The target is a Fur family ferric uptake transcriptional regulator.

Target sequence: MTNATSATRGGRRGGLPTRATAPSTQQRAAAPSRSTRQGAAVEGALRAQDGFRSAQEIYTALRSAGQNVGLSTVYRHLQAFAEQGLADVIHTAEGETAYRLCDLSADRKHHHHLVCRDCGRAEEIEARAIERWSKQVATTHGYAEVDHTVEIFGVCPDCAA

Starting binder, the first baseline: PEVFEGEEELIAFLRARGLSDEIIEVIRELFRELRRVRASRGGPKHRFRLQEKIIRIISENGLDDDRVDERLDRFFEEVLAAQ

Predicted starting complex, target first:
Amino acid sequence: MTNATSATRGGRRGGLPTRATAPSTQQRAAAPSRSTRQGAAVEGALRAQDGFRSAQEIYTALRSAGQNVGLSTVYRHLQAFAEQGLADVIHTAEGETAYRLCDLSADRKHHHHLVCRDCGRAEEIEARAIERWSKQVATTHGYAEVDHTVEIFGVCPDCAA
Amino acid sequence: PEVFEGEEELIAFLRARGLSDEIIEVIRELFRELRRVRASRGGPKHRFRLQEKIIRIISENGLDDDRVDERLDRFFEEVLAAQ
């Protein structure tokens, strides 16, 4: 969304901010808030991670980098990213929620991960056979628009050595 | 907005914002467990997990915003961590 300001069609060619995020309606586009800056910090910390990380791990990473973002603030932004589809979410066997940013080139809602239960390392896996099987099962039982998620937990080669 | 000075002030705030007594009792149990973890061997991971559960309940009931998040963060960091 590359526009909009007040009204209408301002910036013609430069094509700039005649749009902003919200008129007439949308939520009121205010000046950048502390929440917006903190959201960018949380996103940056997630992007720097290799694998899924809990809110506590992101909080700790931000503090180690000198950024003063509290745990409830981290959680709120992580939840917003998940709700917007910008982050994948998994739930560990211990009941902890962990997050990872989706790649900008990712075009998927199907989230298939191989997760090390010892160190938390996660790999995205190809799951076309599961997608095919799910569609076949849906057809056999007359269901429409089925969804699925698959997480496979094991021990990675580094932890198994 | 200031810091919640203790668990009871936070609970009073949540009740005034409409949180049910049933959910408040869940939050009280989480605080009891948090105190237990701090008094025993209290690893930071378990403490953060309990804090996150409290934060999640507040968020899922629509009671968080920038001000509430700031007060919660200061409460956890200044009041509870000042043990």

The verdicts on binding below are read from the interfaces of computed structures; neither the structures nor the outcomes have been measured in a lab.

Problem: Position 55 lies on the binder's third helix and holds isoleucine, a compact, branched, nonpolar side chain. What happens with the swap isoleucine 55 to tyrosine, which brings a larger aromatic ring with a hydroxyl group?

Solution: The mutant is predicted to bind worse than the baseline, so isoleucine stays. In the baseline, Ile55 packs against the target's Leu71, Ser72 and Tyr75. For Tyr55 the model finds no placement it can trust, so no replacement contacts can be named. A likely reason is that this spot suits the compact shape of isoleucine better than a bulky ring.

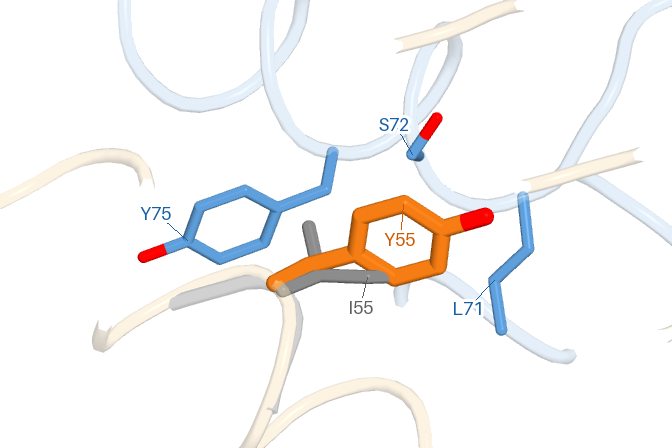
Close-up of the swap isoleucine 55 to tyrosine, with the old side chain in gray, the new one in orange and the target's Leu71, Ser72 and Tyr75 in blue. Dashes in these pictures mark polar contacts in a single prediction; the text follows the consensus of the predictions, so the two can differ.

Problem: One helical turn back from Ile55, position 52 holds glutamate, which is charged and fairly long. How does the binder fare after the swap glutamate 52 to alanine, which leaves only a small methyl group?

Solution: This mutant underperforms the baseline in silico, and Glu52 is kept. The glutamate hydrogen-bonds to the target's Gln56. Alanine's side chain cannot form that bond, and its own position is modelled without confidence. The loss probably reflects a polar contact given up with very little side chain put in its place.

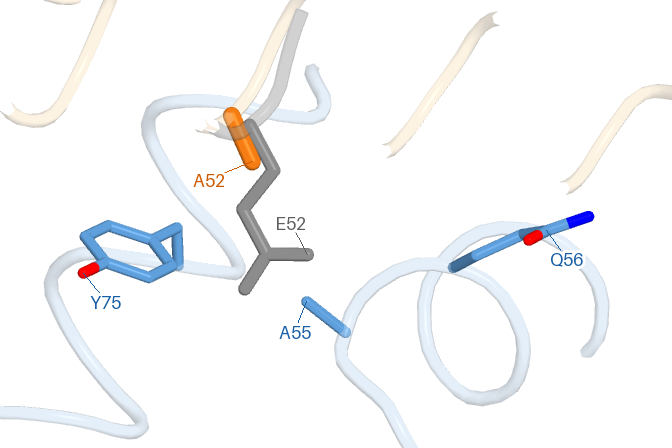
Close-up of the swap glutamate 52 to alanine, with the target's Ala55, Gln56 and Tyr75 drawn.

Problem: The same position can also take a larger nonpolar residue. What does the swap glutamate 52 to leucine do?

Solution: It is expected to make a far stronger binder than the baseline, and Leu52 is carried forward. The hydrogen bond to the target's Gln56 goes, but Leu52 packs on the target's Ala55, Leu71 and Tyr75. The binder also shifts in its predicted pose: Phe48 now reaches the target's Leu71, while Asp69 loses a backbone hydrogen bond to the target's Ser72 and Asp73 loses a side-chain one to the same residue. The gain plausibly comes from covering a largely nonpolar patch with a nonpolar side chain, which alanine is too small to do.

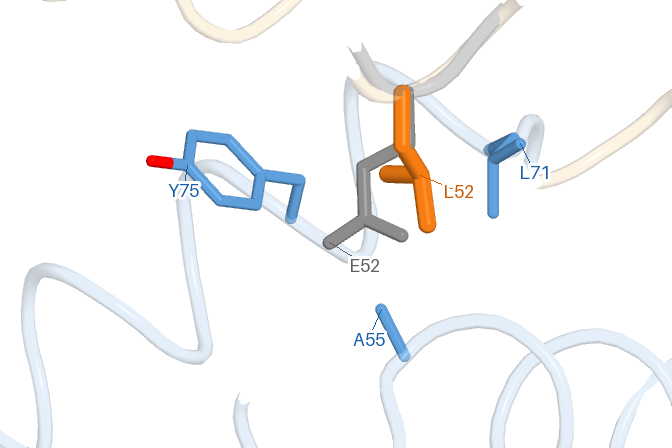
Close-up of the swap glutamate 52 to leucine, with the target's Ala55, Leu71 and Tyr75 drawn.

Problem: Two swaps now come together: leucine 52 to lysine on the third helix, and aspartate 66 to threonine on the fourth. One brings in a positive charge, the other removes a negative one. Does the pair help?

Solution: The double mutant is predicted to bind far worse, and neither swap is kept. Leu52 had been packing on the target's Ala55, Leu71 and Tyr75, while Asp66 formed a salt bridge with the target's Arg76 and a hydrogen bond to its Ser35. Neither new side chain gets a reliable position. A charged lysine seems a poor match for the nonpolar patch, and threonine cannot form a salt bridge, but the result doesn't show how the damage divides between them.

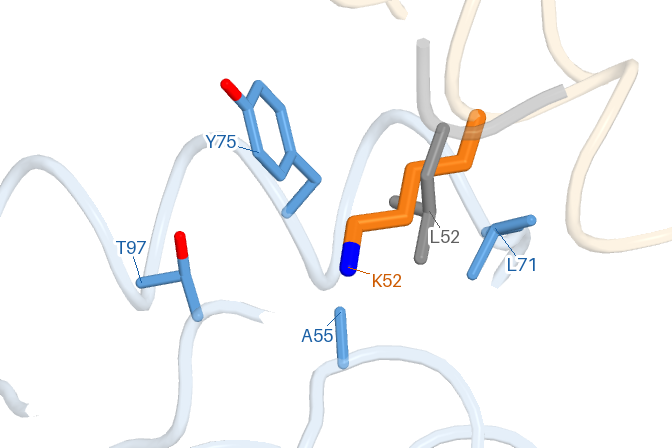
Close-up of the swap leucine 52 to lysine, with the target's Ala55, Leu71, Tyr75 and Thr97 drawn.

Problem: Two positive residues turn negative: lysine 45 to glutamate, early in the third helix, and arginine 67 to glutamate, on the fourth. What does reversing both charges do?

Solution: The mutant outperforms the baseline in silico, and both swaps are carried forward. Their own contacts don't explain why. Lys45 only grazed the target's Gln56 and Glu96, Glu45 only grazes Gln56, and residue 67 has no steady contact before or after. The pose does shift, letting the binder's Gln51 pack on the target's Leu71 and Asp69 pack on its Thr73. Those contacts may contribute, but neither swap can be credited alone.

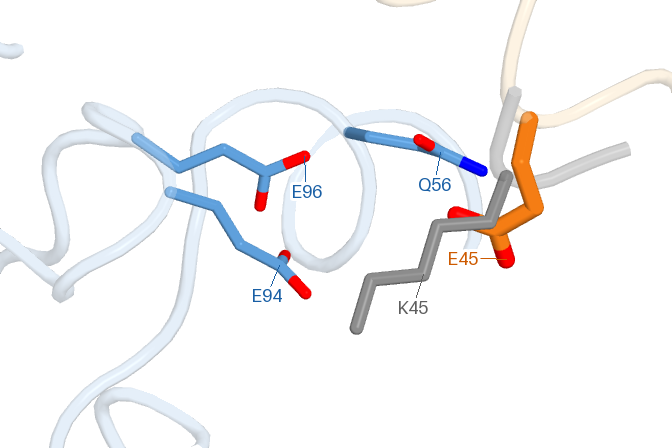
Close-up of the swap lysine 45 to glutamate, with the target's Gln56, Glu94 and Glu96 drawn.

Problem: Neighbors on the third helix change together: isoleucine 55 to leucine, a nonpolar residue of the same size but different branching, and arginine 56 to phenylalanine, a charge traded for an aromatic ring. How does the pair do?

Solution: It is expected to be a far weaker binder than the baseline, and both original residues stay. Ile55 packs on the target's Leu71, Ser72 and Tyr75, and Arg56 also lies against Tyr75. The model is unsure where either new side chain goes. Perhaps the altered shapes fit poorly around Tyr75, but the two effects can't be separated.

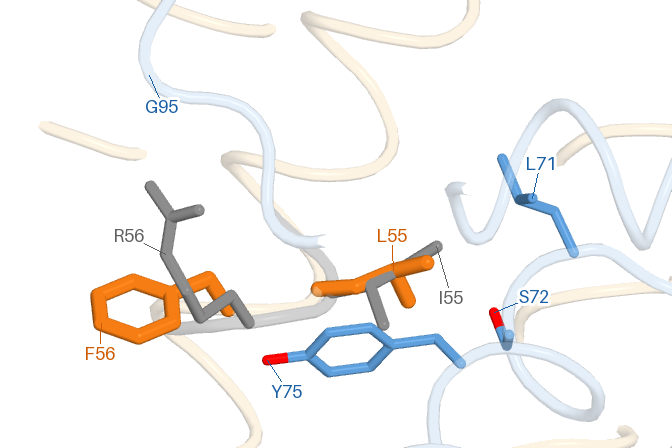
Close-up of the swaps isoleucine 55 to leucine and arginine 56 to phenylalanine, with the target's Leu71, Ser72, Tyr75 and Gly95 drawn.

Problem: Position 66, on the fourth helix, is now tested alone. What follows from the swap aspartate 66 to glycine, which removes the side chain and its charge?

Solution: The mutant is predicted to bind worse, so Asp66 remains in the baseline. Its salt bridge with the target's Arg76 disappears, and Gly66 has no steady contact of its own. The pose also moves, and the binder's Gln51 no longer packs on the target's Leu71. Losing a negative charge opposite an arginine is a reasonable explanation.

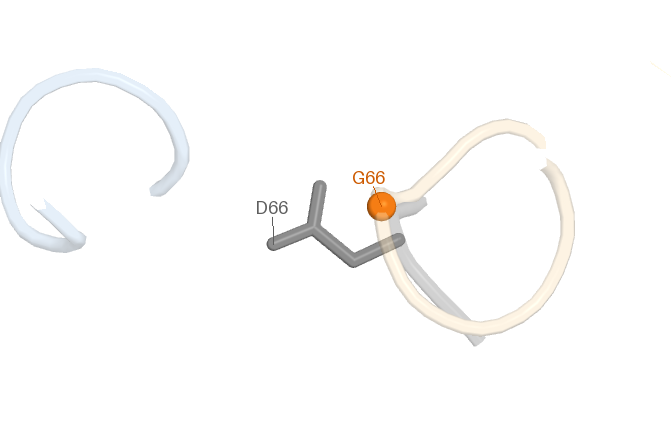
Close-up of the swap aspartate 66 to glycine, with no target residue near enough to be drawn.

Problem: Further along the fourth helix, position 73 holds another aspartate. What does the swap aspartate 73 to leucine do, replacing a charged side chain with a nonpolar one?

Solution: It leaves a mutant that far underperforms the baseline in silico, and the aspartate is retained. Asp73 is one of the busiest residues in the interface: its side chain hydrogen-bonds to the target's backbone at Leu71, Ser72 and Thr73, bonds to the Thr73 side chain as well, and packs on Gly70 and Ser72. Leu73 has no dependable modelled position. Its side chain cannot hydrogen-bond, which probably accounts for much of the loss.

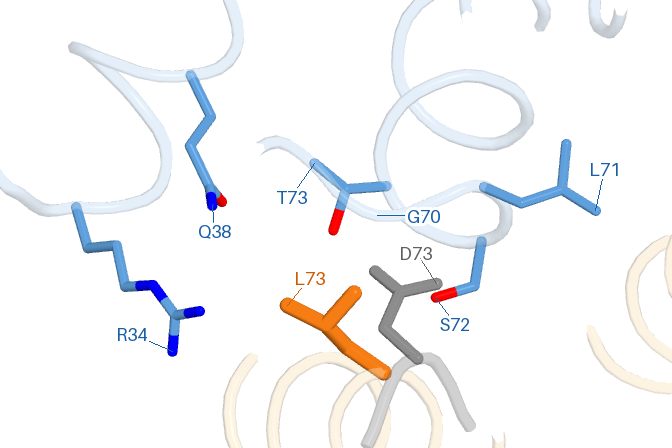
Close-up of the swap aspartate 73 to leucine, with the target's Arg34, Gln38, Gly70, Leu71, Ser72 and Thr73 drawn.

Problem: Two more swaps on the fourth helix are made together: glutamate 67 to alanine, and leucine 72 to tyrosine. One trims a charge, the other adds a large ring. Where does that leave the binder?

Solution: The mutant is expected to bind far more weakly, and neither swap is adopted. Residue 67 lacks steady contact in both versions. Leu72 packs on the target's Ser72, whereas Tyr72 merely brushes it. Nearby, Asp73 gains a hydrogen bond to Ser72, but Asp69 loses one to the same residue along with its packing on Thr73. The larger tyrosine may disturb this close-packed stretch, though the paired test leaves that unproven.

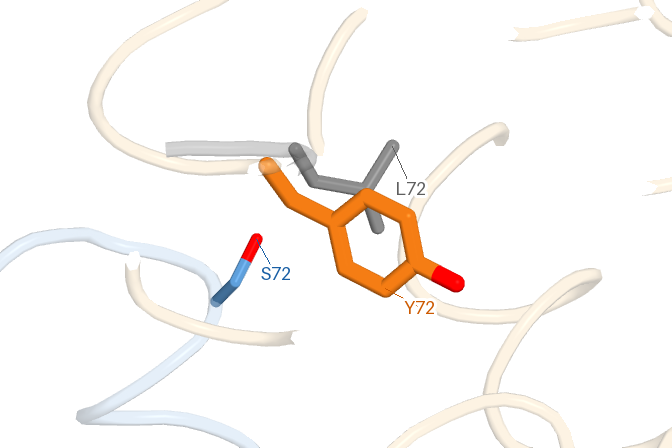
Close-up of the swap leucine 72 to tyrosine, with the target's Ser72 drawn.

Problem: The next pair spans both helices: glutamate 45 to phenylalanine, and aspartate 73 to glutamate. The second keeps the negative charge but lengthens the side chain. Is that a fair exchange?

Solution: In silico, the pair underperforms the baseline by a wide margin, so both positions revert. Glu45 had only a marginal contact with the target's Gln56, while Asp73 held its full set of bonds to Leu71, Ser72 and Thr73. Neither replacement is placed with confidence. Glutamate's extra length may not suit the space that aspartate fills, but Phe45 could share the blame.

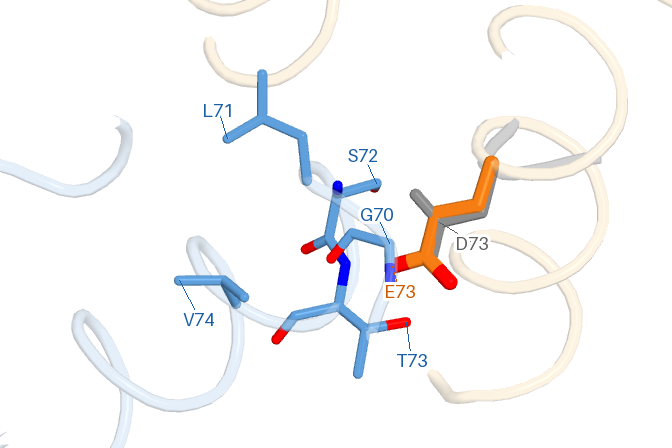
Close-up of the swap aspartate 73 to glutamate, with the target's Gly70, Leu71, Ser72, Thr73 and Val74 drawn.

Problem: Two nonpolar residues on the third helix turn polar at once: leucine 52 to lysine and isoleucine 55 to asparagine. What does the interface make of it?

Solution: The double mutant is predicted to bind far worse than the baseline, which keeps Leu52 and Ile55. Together those residues cover the target's Ala55, Leu71, Ser72 and Tyr75. Neither Lys52 nor Asn55 settles into a trustworthy position. Polar side chains are likely a poor substitute for nonpolar packing here, though the shares of the loss remain unknown.

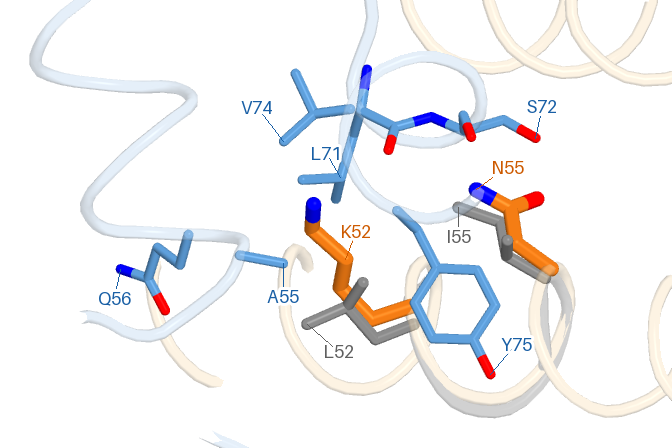
Close-up of the swaps leucine 52 to lysine and isoleucine 55 to asparagine, with the target's Ala55, Gln56, Leu71, Ser72, Val74 and Tyr75 drawn.

Problem: Position 70, on the fourth helix, holds glutamate. Does it matter if the swap glutamate 70 to aspartate shortens the side chain but keeps its charge?

Solution: The mutant is predicted to bind about as well as the baseline, and the glutamate stays. Both Glu70 and Asp70 form a salt bridge with the target's Arg34. That preserved charge pairing probably explains the level result.

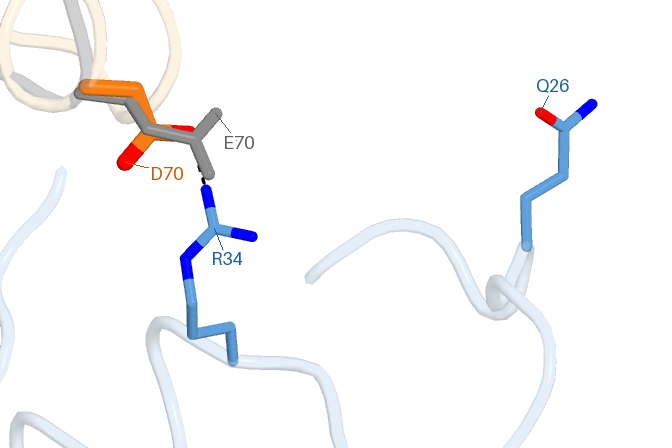
Close-up of the swap glutamate 70 to aspartate, with the target's Gln26 and Arg34 drawn.

Problem: A third-helix swap, phenylalanine 48 to leucine, is joined by leucine 80 to glutamate near the end of the fourth helix. One exchanges an aromatic ring for a smaller nonpolar group, the other a nonpolar group for a charge. How does the pair compare?

Solution: It outperforms the baseline in silico, and both swaps are carried forward. Leu48 keeps the packing on the target's Gln56 and Tyr59 but gives up Phe48's contact with Leu71. The binder's Gln51 and Leu52 also lose their contacts with Leu71, while Arg49 gains a salt bridge with the target's Glu96. Residue 80 has no steady contact either way. The new charge pairing may help offset the lost packing, but the gain can't be assigned to one swap.

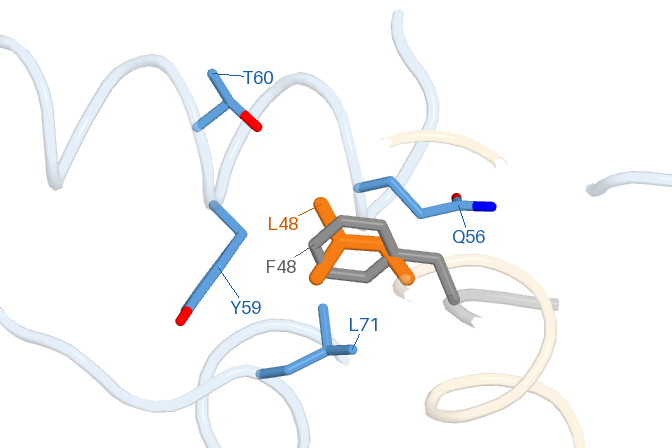
Close-up of the swap phenylalanine 48 to leucine, with the target's Gln56, Tyr59, Thr60 and Leu71 drawn.

Problem: Near the start of the binder, in a loop, sits Glu5. What does the charge-reversing swap glutamate 5 to arginine change?

Solution: Very little: the mutant is expected to bind about as strongly as the baseline, and Glu5 stays. Neither residue has a steady contact with the target, which fits the flat result.

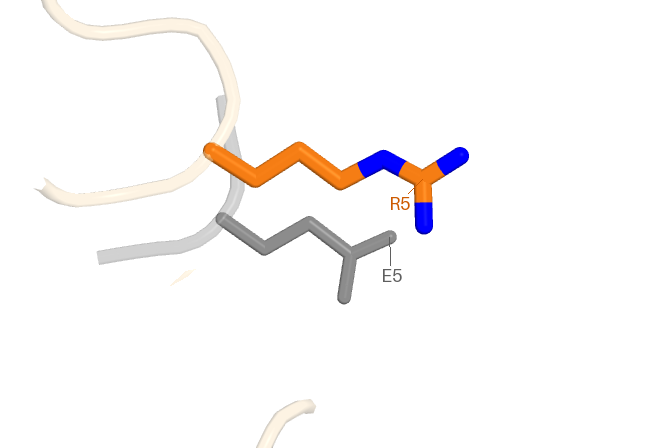
Close-up of the swap glutamate 5 to arginine, with no target residue near enough to be drawn.

Problem: Position 44 opens the third helix with proline, a rigid residue. What if the swap proline 44 to methionine puts a flexible side chain there?

Solution: The mutant performs on a par with the baseline in silico, and the proline is retained. Neither version touches the target steadily, so the interface offers little reason for a difference.

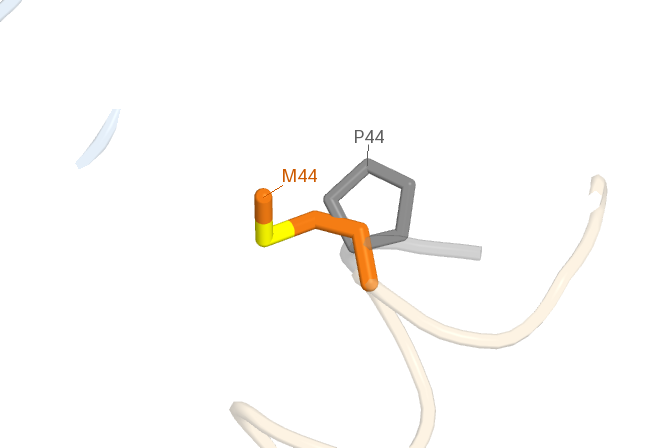
Close-up of the swap proline 44 to methionine, with no target residue near enough to be drawn.

Problem: Two distant positions change together: phenylalanine 13 to aspartate on the first helix, and aspartate 69 to serine on the fourth. The second swap gives up a charge but keeps a polar side chain. Does the binder notice?

Solution: Its predicted binding is about the same, so the baseline stands unchanged. Residue 13 makes no steady contact in either form. Asp69 has a salt bridge with the target's Arg76, a hydrogen bond to Ser72 and packing on both. Ser69 loses the salt bridge but hydrogen-bonds to both residues and still packs on Ser72, while the binder's Asp66 now packs on Arg76. These remaining polar contacts may compensate for the lost charge.

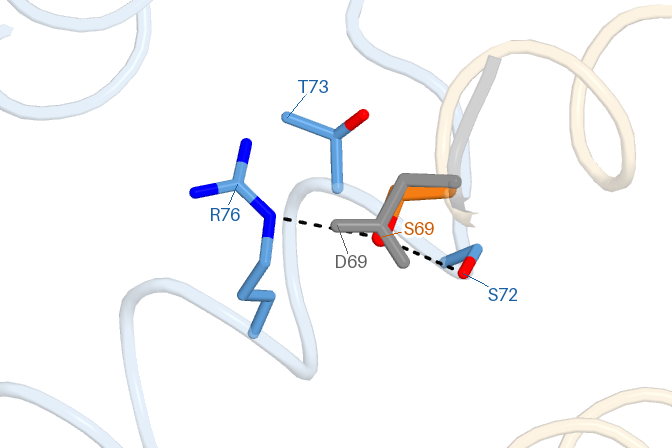
Close-up of the swap aspartate 69 to serine, with the target's Ser72, Thr73 and Arg76 drawn.

The best design overall is therefore the baseline carrying Glu45, Leu48, Leu52, Glu67 and Glu80, and it is predicted to bind far better than the starting binder.

Final sequence: PEVFEGEEELIAFLRARGLSDEIIEVIRELFRELRRVRASRGGPEHRLRLQLKIIRIISENGLDDDEVDERLDRFFEEVEAAQ

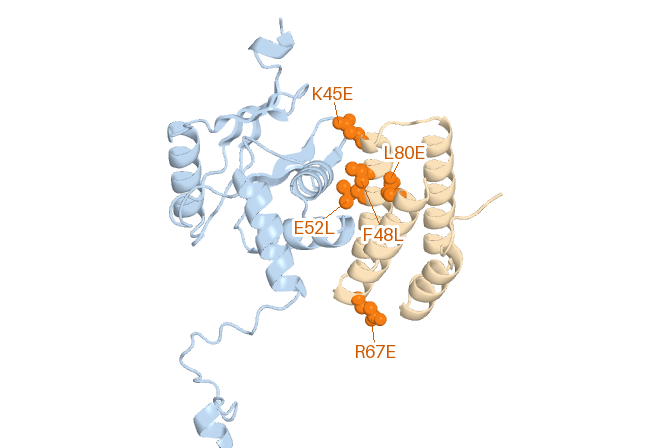
The whole final complex, with the target in pale blue, the binder in pale orange and the side chains that differ from the start as orange spheres.

What does this target want from a binder? On the third helix, the predictions favor nonpolar side chains facing the target's Ala55, Leu71 and Tyr75. Position 52 gives the clearest lesson: leucine is far better than glutamate, alanine is worse than glutamate, and lysine fails in both pairs that include it. At 55, isoleucine is the safest choice; tyrosine loses on its own, while leucine and asparagine lose only in company. Leucine works at 48 against Gln56 and Tyr59, though its benefit over phenylalanine isn't isolated.

On the fourth helix, the predictions favor short, polar or negative side chains near the target's Ser72, Thr73 and Arg76. Aspartate is the one to keep at 73: leucine is far worse, and glutamate fares badly in a pair. Position 69 looks more tolerant, since serine holds level alongside a distant swap. At 70, either acid can pair with Arg34. Removing Asp66 cost predicted binding in an earlier baseline, but it has no listed contact in the final pose, so its present value is less certain. Leucine at 72 is worth keeping, with the caution that tyrosine was tested only in a pair.

Avoid lysine in the nonpolar patch, and avoid giving up Asp73's hydrogen bonds. Swaps at positions 5 and 44, away from the interface, make little predicted difference. The gains that came with Glu45, Glu67 and Glu80 are best treated as results of their pairs, not as rules for each position.